# Designing a minibinder for methylated-DNA--protein-cysteine methyltransferase

The target is a bacterial methylated-DNA--protein-cysteine methyltransferase.

Target sequence: MREYKSNKKNIIATTVIQTPLGDMFAASTKNGICMLNYYDQRKEKTQKELEKMKKFFNADIIPAHNKYFEVLQKELKEYFEKKRENFTVPLQLVGTPFQQSVWKILQLIPYGETISYLDEAKLLKNEKAVRAVANANGRNPISIIIPCHRVIASGGKIGGYSSGIDKKIELLKLENSYSYDIIA

Starting binder: MNFLEGTYDLRDMSEEDIREFLRSLAQILSGGKLSPEETEEFIREYMEAFLFLREIKKRRRER

This is the structural model for those sequences.
């Protein structure tokens, strides 16, 4: 008996965007940007996350133009030129309810400001979950736009960054929020 | 006013400014798919967090 259901799959468009910090891999659905990662240090992790998104959306992954990539590229260029502090490109977050709550809280942190992981956990009304919050930060699928780089360790220490501490430092310097008292 | 297109200081924002910021953020995070009721719920949920963040930053500057 033939299936009457469509075999059409959704589409996850992909591209590579050049930035002053290196090439970034971007992915988008019809609803918004779902991935933005540094290409050079995260190839295997990016591939694994793409496979999760492929399954989640029941989608084909296709290198293709996407209207959100035009907005993203423009806004990233403006950000690195210090002409933009906030992003307006639509996002589509893929993650657990807890992960999404962490990533949404990150969006409240203004350009040029930092908070601690403990502060972040307190914003989530779950100050006992600092380790879980830090883990969710490391799982951030949309670098820069979801500003996990604005969260630092207690005592002014830089903390971790999934794509390397050097990139975190450069982003904080760009935003004028890197203190020479911050210890790498 | 669209705060996502410009620069802002947490301490200078009125409650209405914060609501407009959160409304814009809700649209970005949902791809514009939230109903008015869902948008108001988002604003209510994140208003408390925003005000707490403002208190954190205020106390740090006063030290």
């Amino acid at each position: 008996m033939r299936e009457y259901k469509s075999n059409k799959k959704n589409i996850i468009a992909t591209t590579v965007i050049q930035t002053p910090l290196g090439d970034m891999f971007a992915a988008s659905t019809k609803n918004g940007i779902c991935m933005l990662n540094y290409y050079d240090q995260r190839k295997e992790k990016t591939q694994k996350e793409l496979e999760k998104m492929k399954k989640f959306f029941n989608a084909d992954i296709i290198p293709a133009h996407n209207k959100y990539f035009e907005v993203l590229q423009k806004e990233l260029k403006e950000y690195f030129e210090k002409k933009r502090e906030n992003f307006t490109v639509p996002l589509q977050l893929v993650g657990t309810p807890f992960q999404q709550s962490v990533w949404k809280i990150l969006q409240l942190i203004p350009y040029g400001e930092t908070i601690s992981y403990l502060d972040e956990a307190k914003l989530l009304k779950n100050e006992k979950a600092v380790r879980a919050v830090a883990n969710a930060n490391g799982r951030n699928p949309i670098s820069i736009i979801i500003p996990c780089h604005r969260v630092i360790a207690s005592g002014g220490k830089i903390g971790g960054y999934s794509s390397g501490i050097d990139k975190k430092i450069e982003l904080l310097k760009l935003e004028n929020s890197y203190s020479y008292d911050i210890i790498a | 006013m669209n705060f996502l297109e410009g620069t802002y200081d947490l301490r200078d924002m009125s409650e209405e400014d914060i609501r407009e910021f959160l409304r814009s953020l809700a649209q970005i995070l949902s791809g514009g798919k939230l109903s008015p009721e869902e948008t108001e719920e988002f604003i209510r949920e994140y208003m408390e967090a925003f005000l707490f963040l403002r208190e954190i930053k205020k106390r740090r500057r006063e030290r």

All structures and outcomes here are computed, with each swap's effect inferred from a predicted interface rather than measured.

## Leucine 10 to proline, phenylalanine 52 to leucine

Q: What comes of stiffening the binder's opening loop and trimming helix 2?

A: A large predicted loss. In the parent, the best design so far, Leu10 touches target Pro110, and Phe52 meets target Lys122 and Leu123. The variant cannot be placed reliably, so the cause is unclear.

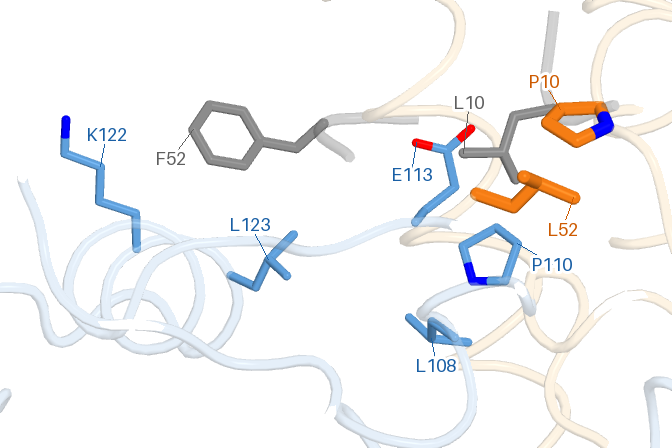
Leucine 10 to proline and phenylalanine 52 to leucine on the parent's pose, with old side chains gray, new ones orange, and target residues including Pro110 and Leu123 blue. Dashes in these pictures mark polar contacts in a single prediction; some don't hold up in repeat predictions, and the text doesn't count them.

## Threonine 7 to serine, phenylalanine 50 to methionine

Q: Do these leaner loop and helix 2 side chains help?

A: They are predicted to impair binding severely. The parent's Thr7 hydrogen-bonds to target Glu85, and Phe50 grazes target Leu108. Serine keeps a hydroxyl, and no dependable pose emerges to explain the loss.

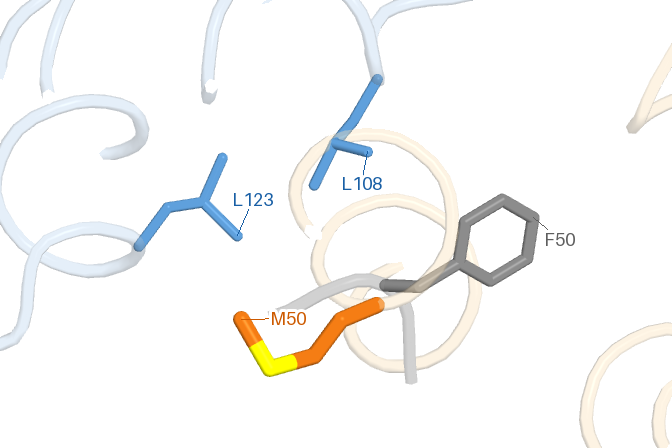
Phenylalanine 50 to methionine, overlaid on the parent near target Leu108 and Leu123.

## Threonine 7 to lysine, leucine 29 to methionine

Q: How about a loop charge and a more flexible side chain on helix 1?

A: The pair is predicted to destabilize the complex greatly, leaving its arrangement uncertain. Lysine removes the hydroxyl that bonds to target Glu85, while methionine may fit target Leu93 and Lys104 differently from leucine.

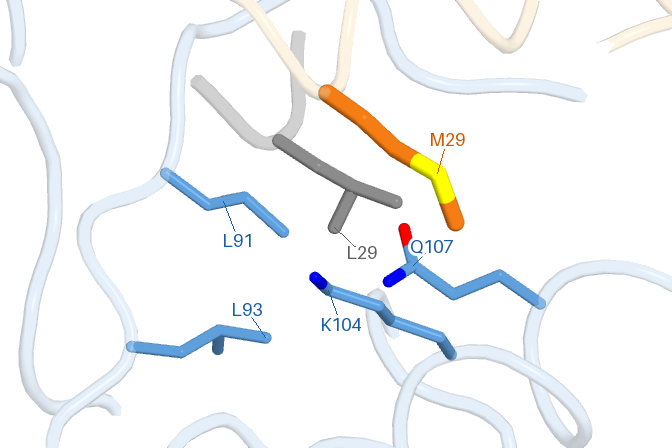
Leucine 29 to methionine beside target Leu93 and Lys104.

## Lysine 33 to asparagine, lysine 57 to glutamate

Q: What happens without these two positive charges?

A: The predicted loss is large, with no trustworthy pose. Between the helices, the parent's Lys33 only brushes target Asn31. On helix 2, Lys57 pairs with target Glu113 and bonds to the Thr114 backbone; glutamate could repel that acidic partner.

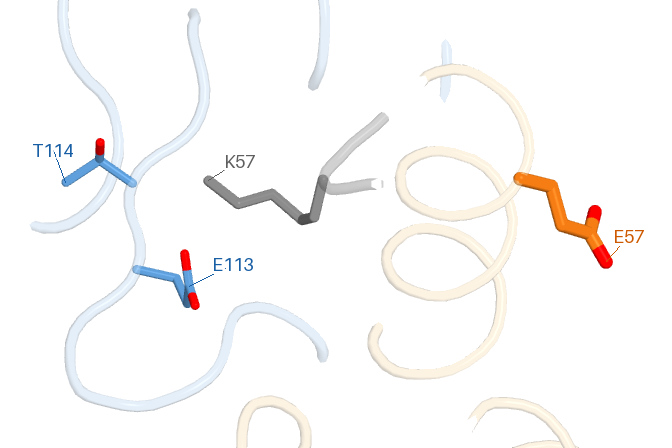
Lysine 57 to glutamate, overlaid on the parent near target Glu113 and Thr114.

## Glutamate 5 to aspartate, phenylalanine 52 to aspartate

Q: Does aspartate suit the opening loop and helix 2?

A: This variant is predicted to impair binding sharply, and its placement is unresolved. Binder Glu5 has no consistent partner, but replacing Phe52 would put a charge against target Leu123, plausibly a poor match.

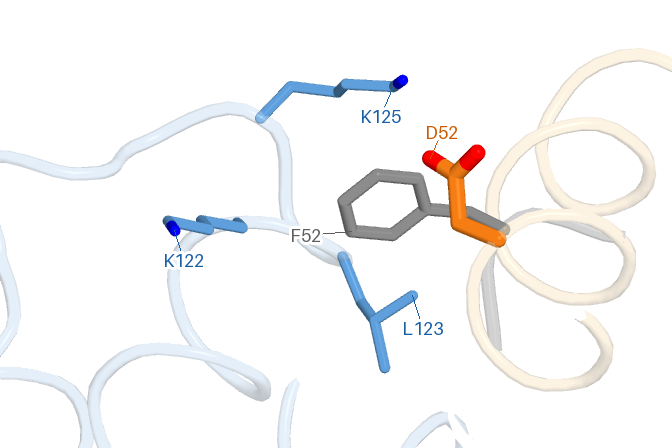
Phenylalanine 52 to aspartate beside target Lys122, Leu123 and Lys125.

## Leucine 4 to asparagine, leucine 10 to threonine

Q: What if the opening loop becomes more polar?

A: A heavy predicted loss follows. The leucines rest on target Asn86 and Pro110, respectively. Smaller polar residues may weaken that packing, though no reliable pose confirms it.

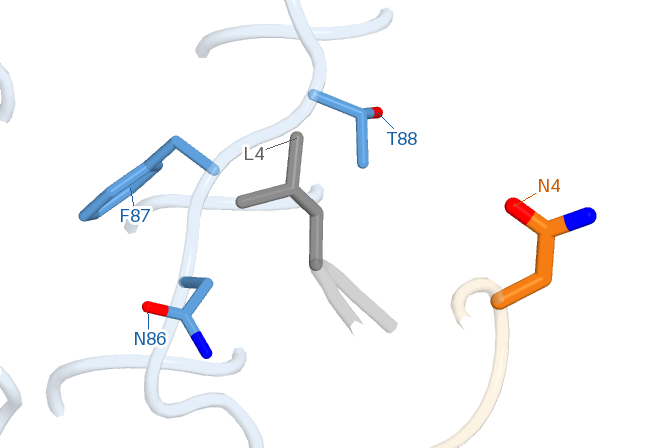
Leucine 4 to asparagine, overlaid on the parent near target Asn86 and Thr88.

## Leucine 25 to valine, leucine 29 to asparagine

Q: How does helix 1 fare with one smaller and one polar residue?

A: The swaps are predicted to stabilize the complex greatly, and both enter the parent. Val25 still packs against target Gln107. Asn29 trades packing on target Leu93 and Lys104 for a hydrogen bond to Gln107, a natural pairing of amides. Elsewhere, binder Leu10, Ile28 and Lys33 engage target Glu113, Val89 and Asn31, respectively. The new bond may help seat the helix, but neither swap is tested alone.

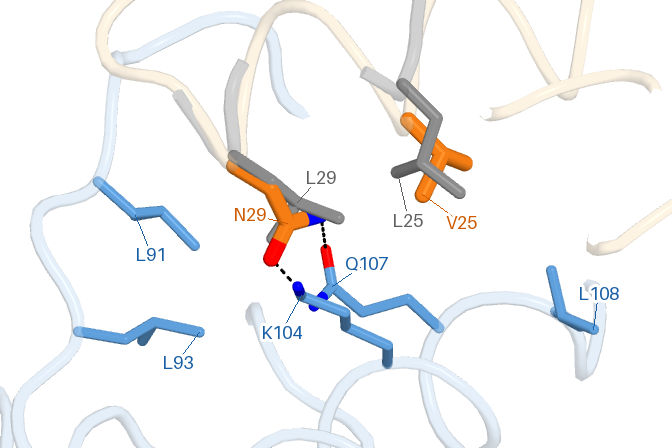
Leucine 25 to valine and leucine 29 to asparagine beside target Lys104 and Gln107.

## Glutamate 5 to arginine, leucine 22 to tryptophan

Q: What follows a loop charge reversal and extra bulk on helix 1?

A: A large predicted loss, without a settled pose. Binder Glu5 and Leu22 merely skim target Lys83 and Leu108, so lost contacts explain little. Repulsion or crowding is possible.

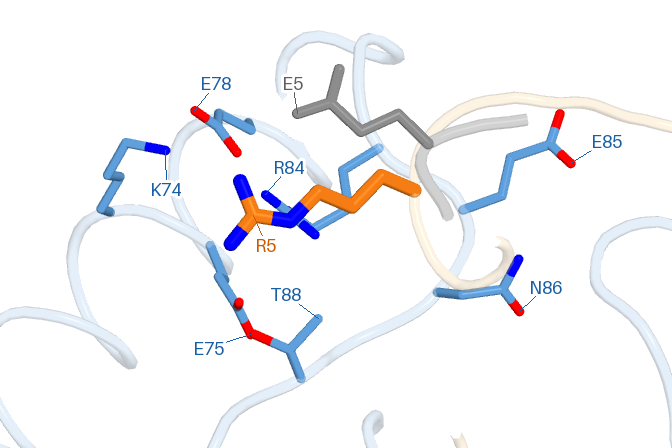
Glutamate 5 to arginine, overlaid on the parent near target Arg84 and Glu85.

## Lysine 33 to glutamate, phenylalanine 50 to lysine

Q: Do these charges suit the connecting loop and helix 2?

A: They are predicted to destabilize the complex severely. The parent's Lys33 bonds to target Asn31, and Phe50 lies against target Pro110. The new pose is uncertain, but lysine probably suits that nonpolar ring poorly.

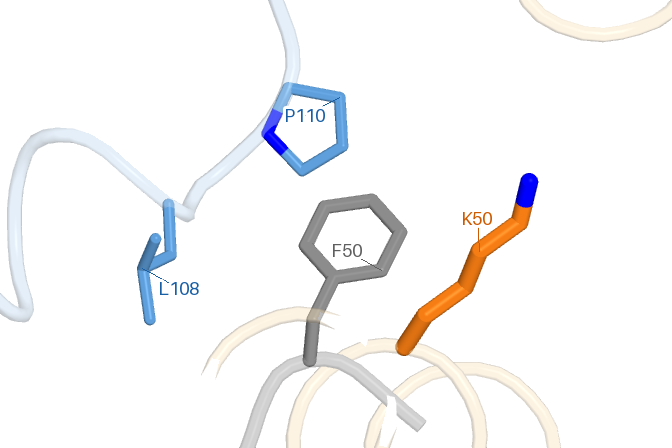
Phenylalanine 50 to lysine beside target Leu108 and Pro110.

## Leucine 4 to phenylalanine, phenylalanine 21 to isoleucine

Q: What if the opening loop gains a ring and helix 1 gives one up?

A: The predicted loss is large. Binder Leu4 touches target Thr88 and Phe21 touches target Leu108, whereas neither replacement holds a contact. Binder Arg11 also loses its salt bridge to target Glu113.

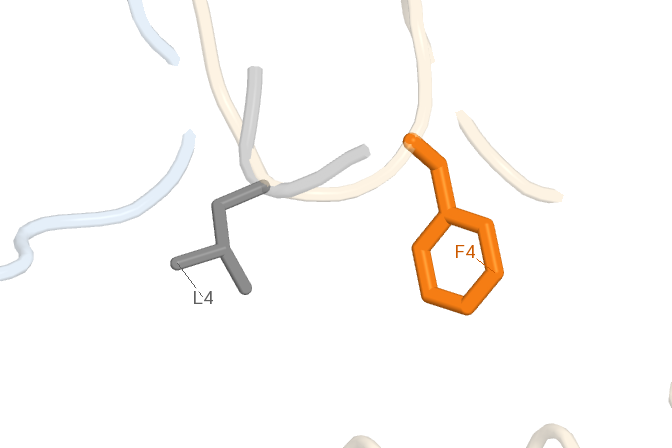
Leucine 4 to phenylalanine, with the parent laid onto the new pose and no target residue close enough to draw.

## Glutamate 5 to glutamine, phenylalanine 21 to serine

Q: How do neutral polar residues fare here?

A: They are predicted to impair binding. Neither keeps a steady contact, and binder Arg11 again parts from target Glu113. Both replacements of Phe21 let go of target Leu108, suggesting that the ring supplies the needed reach.

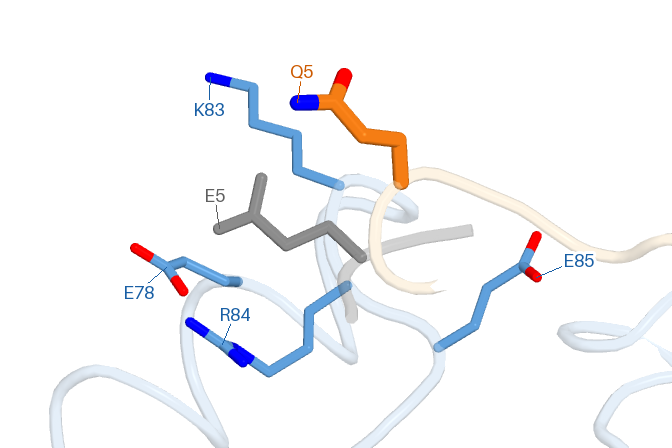
Glutamate 5 to glutamine beside target Lys83 and Arg84.

## Asparagine 29 to phenylalanine, tyrosine 46 to tryptophan

Q: Does a bigger, aromatic residue on each helix help?

A: The result is a steep predicted loss and no credible placement. Phenylalanine cannot reproduce Asn29's hydrogen bond to target Gln107. Tryptophan may crowd Tyr46's seat on target Lys104, Ile105 and Leu108.

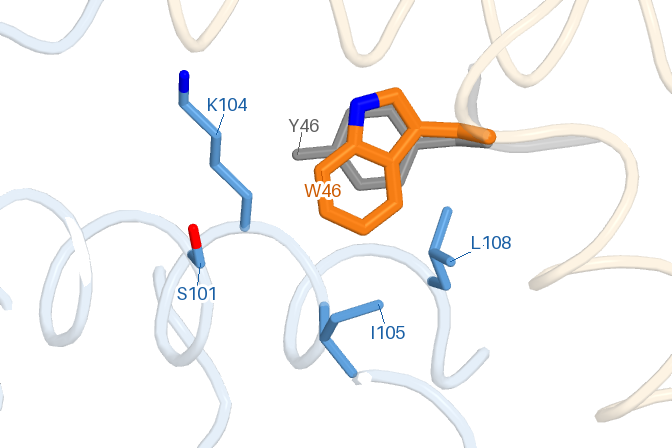
Tyrosine 46 to tryptophan beside target Lys104, Ile105 and Leu108.

## Serine 30 to glycine, phenylalanine 52 to leucine

Q: And a smaller residue on each helix?

A: This is a predicted gain, and both swaps carry forward. Gly30 gives up serine's marginal contact with target Leu91. Leu52 keeps nonpolar packing on target Leu123 but leaves Lys122. Binder Asn29 and Leu53 add contacts with target Lys104 and Ile109, perhaps because the helices settle differently.

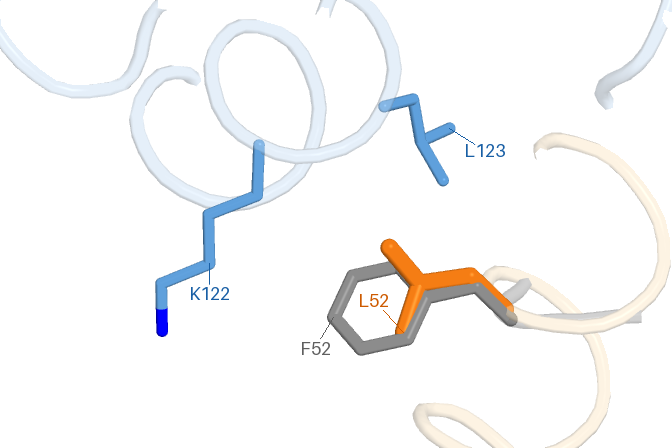
Phenylalanine 52 to leucine beside target Lys122 and Leu123.

## Leucine 10 to phenylalanine, isoleucine 28 to phenylalanine

Q: What do rings bring to the opening loop and helix 1?

A: They are predicted to destabilize the complex. Phe10 adds target Pro110 to its Glu113 contact, while binder Leu53 loses target Ile109 and Pro110. Phe28 keeps the backbone bond to target Leu91, but its packing shifts from target Val89 and Leu91 toward Phe87. Isoleucine may fit this stretch better.

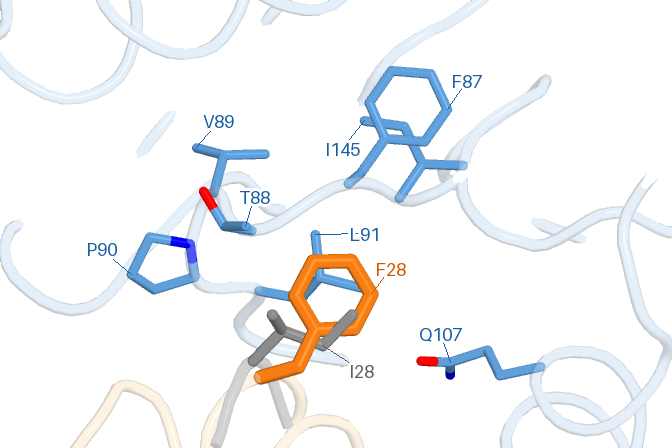
Isoleucine 28 to phenylalanine beside target Phe87, Thr88, Val89 and Leu91.

## Leucine 10 to proline, lysine 57 to leucine

Q: How does a loop proline combine with a neutral residue late in helix 2?

A: The pair is predicted to improve binding and joins the parent. Pro10 moves from target Glu113 to Pro110. Leu57 packs against both, surrendering lysine's salt bridge and hydrogen bond. Binder Tyr8 gains packing on target Asn86 and Pro110, plus a bond to the Leu108 backbone, so proline may be organizing the loop. Pro10 and Leu52 lose heavily in the first variant, which suggests that their value depends on the surrounding sequence.

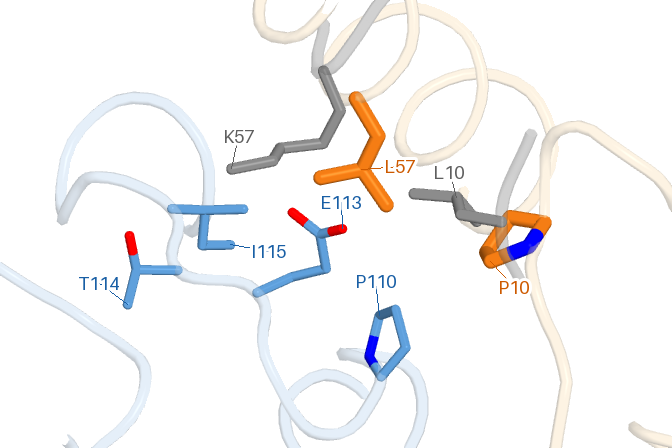
Leucine 10 to proline and lysine 57 to leucine beside target Pro110 and Glu113.

## Alanine 49 to proline, leucine 53 to phenylalanine

Q: What about a proline and an aromatic ring within helix 2?

A: A predicted loss. Binder position 49 shifts from target Leu123 to Ile105, and Phe53 leaves target Leu108 for Ile109, Pro110 and Ile115. Binder Tyr8 loses its bond to the target backbone. Proline may strain the helix, or the ring may displace its neighbours.

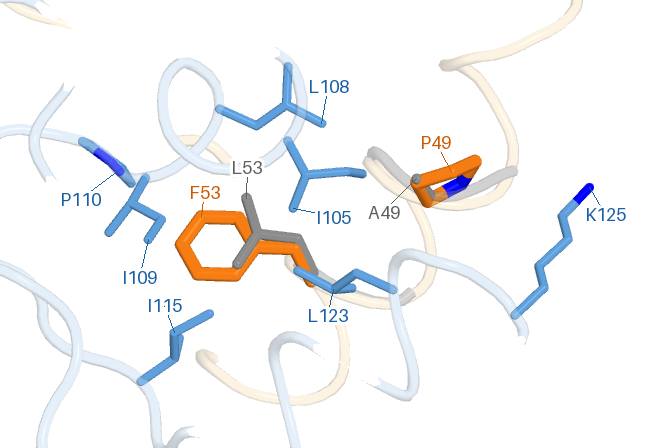
Alanine 49 to proline and leucine 53 to phenylalanine beside target Ile105, Pro110 and Leu123.

## Glutamate 48 to tyrosine, leucine 53 to alanine

Q: Does redistributing bulk along helix 2 help?

A: It is predicted to impair binding. Tyr48 still touches target Lys125 but cannot form glutamate's salt bridge. Ala53 retains target Leu123 and loses Leu108, probably for lack of reach. Binder Tyr8 again loses its hydrogen bond.

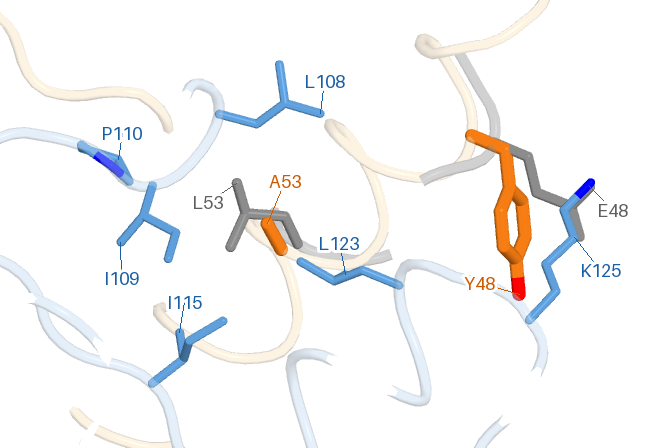
Glutamate 48 to tyrosine and leucine 53 to alanine beside target Leu108, Leu123 and Lys125.

## What the predictions favor

The best design carries Pro10, Val25, Asn29, Gly30, Leu52 and Leu57, a large predicted gain over the start, with a confidently modelled interface.

Final binder: MNFLEGTYDPRDMSEEDIREFLRSVAQINGGGKLSPEETEEFIREYMEAFLLLREILKRRRER

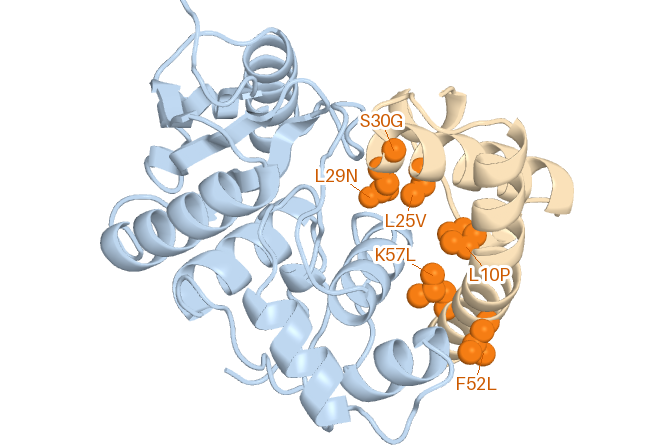
The final complex, with the target pale blue, the binder pale orange and changed side chains as orange spheres.

The predictions favor nonpolar cover for target Leu108, Pro110 and Leu123: rings at binder positions 21 and 50, and leucines at 52, 53 and 57. Binder Tyr46 rests on target Lys104 and Ile105, while Tyr8 and Pro10 meet target Pro110. Branched Ile28 packs against target Thr88 and pairs backbones with Leu91.

Around this packing, they favor matched polar partners: binder Asn29 with target Gln107, binder Lys33 with target Asn31, binder Glu48 with target Lys125, and binder Arg11 and Arg61 with target Glu113.

They disfavor binders with charges at 50 or 52, glutamate at 57, smaller residues at 21 or 53, proline at 49, or added aromatic bulk at 28, 29, 46 or 53. Every variant combines two swaps, so each preference at a single position remains an inference.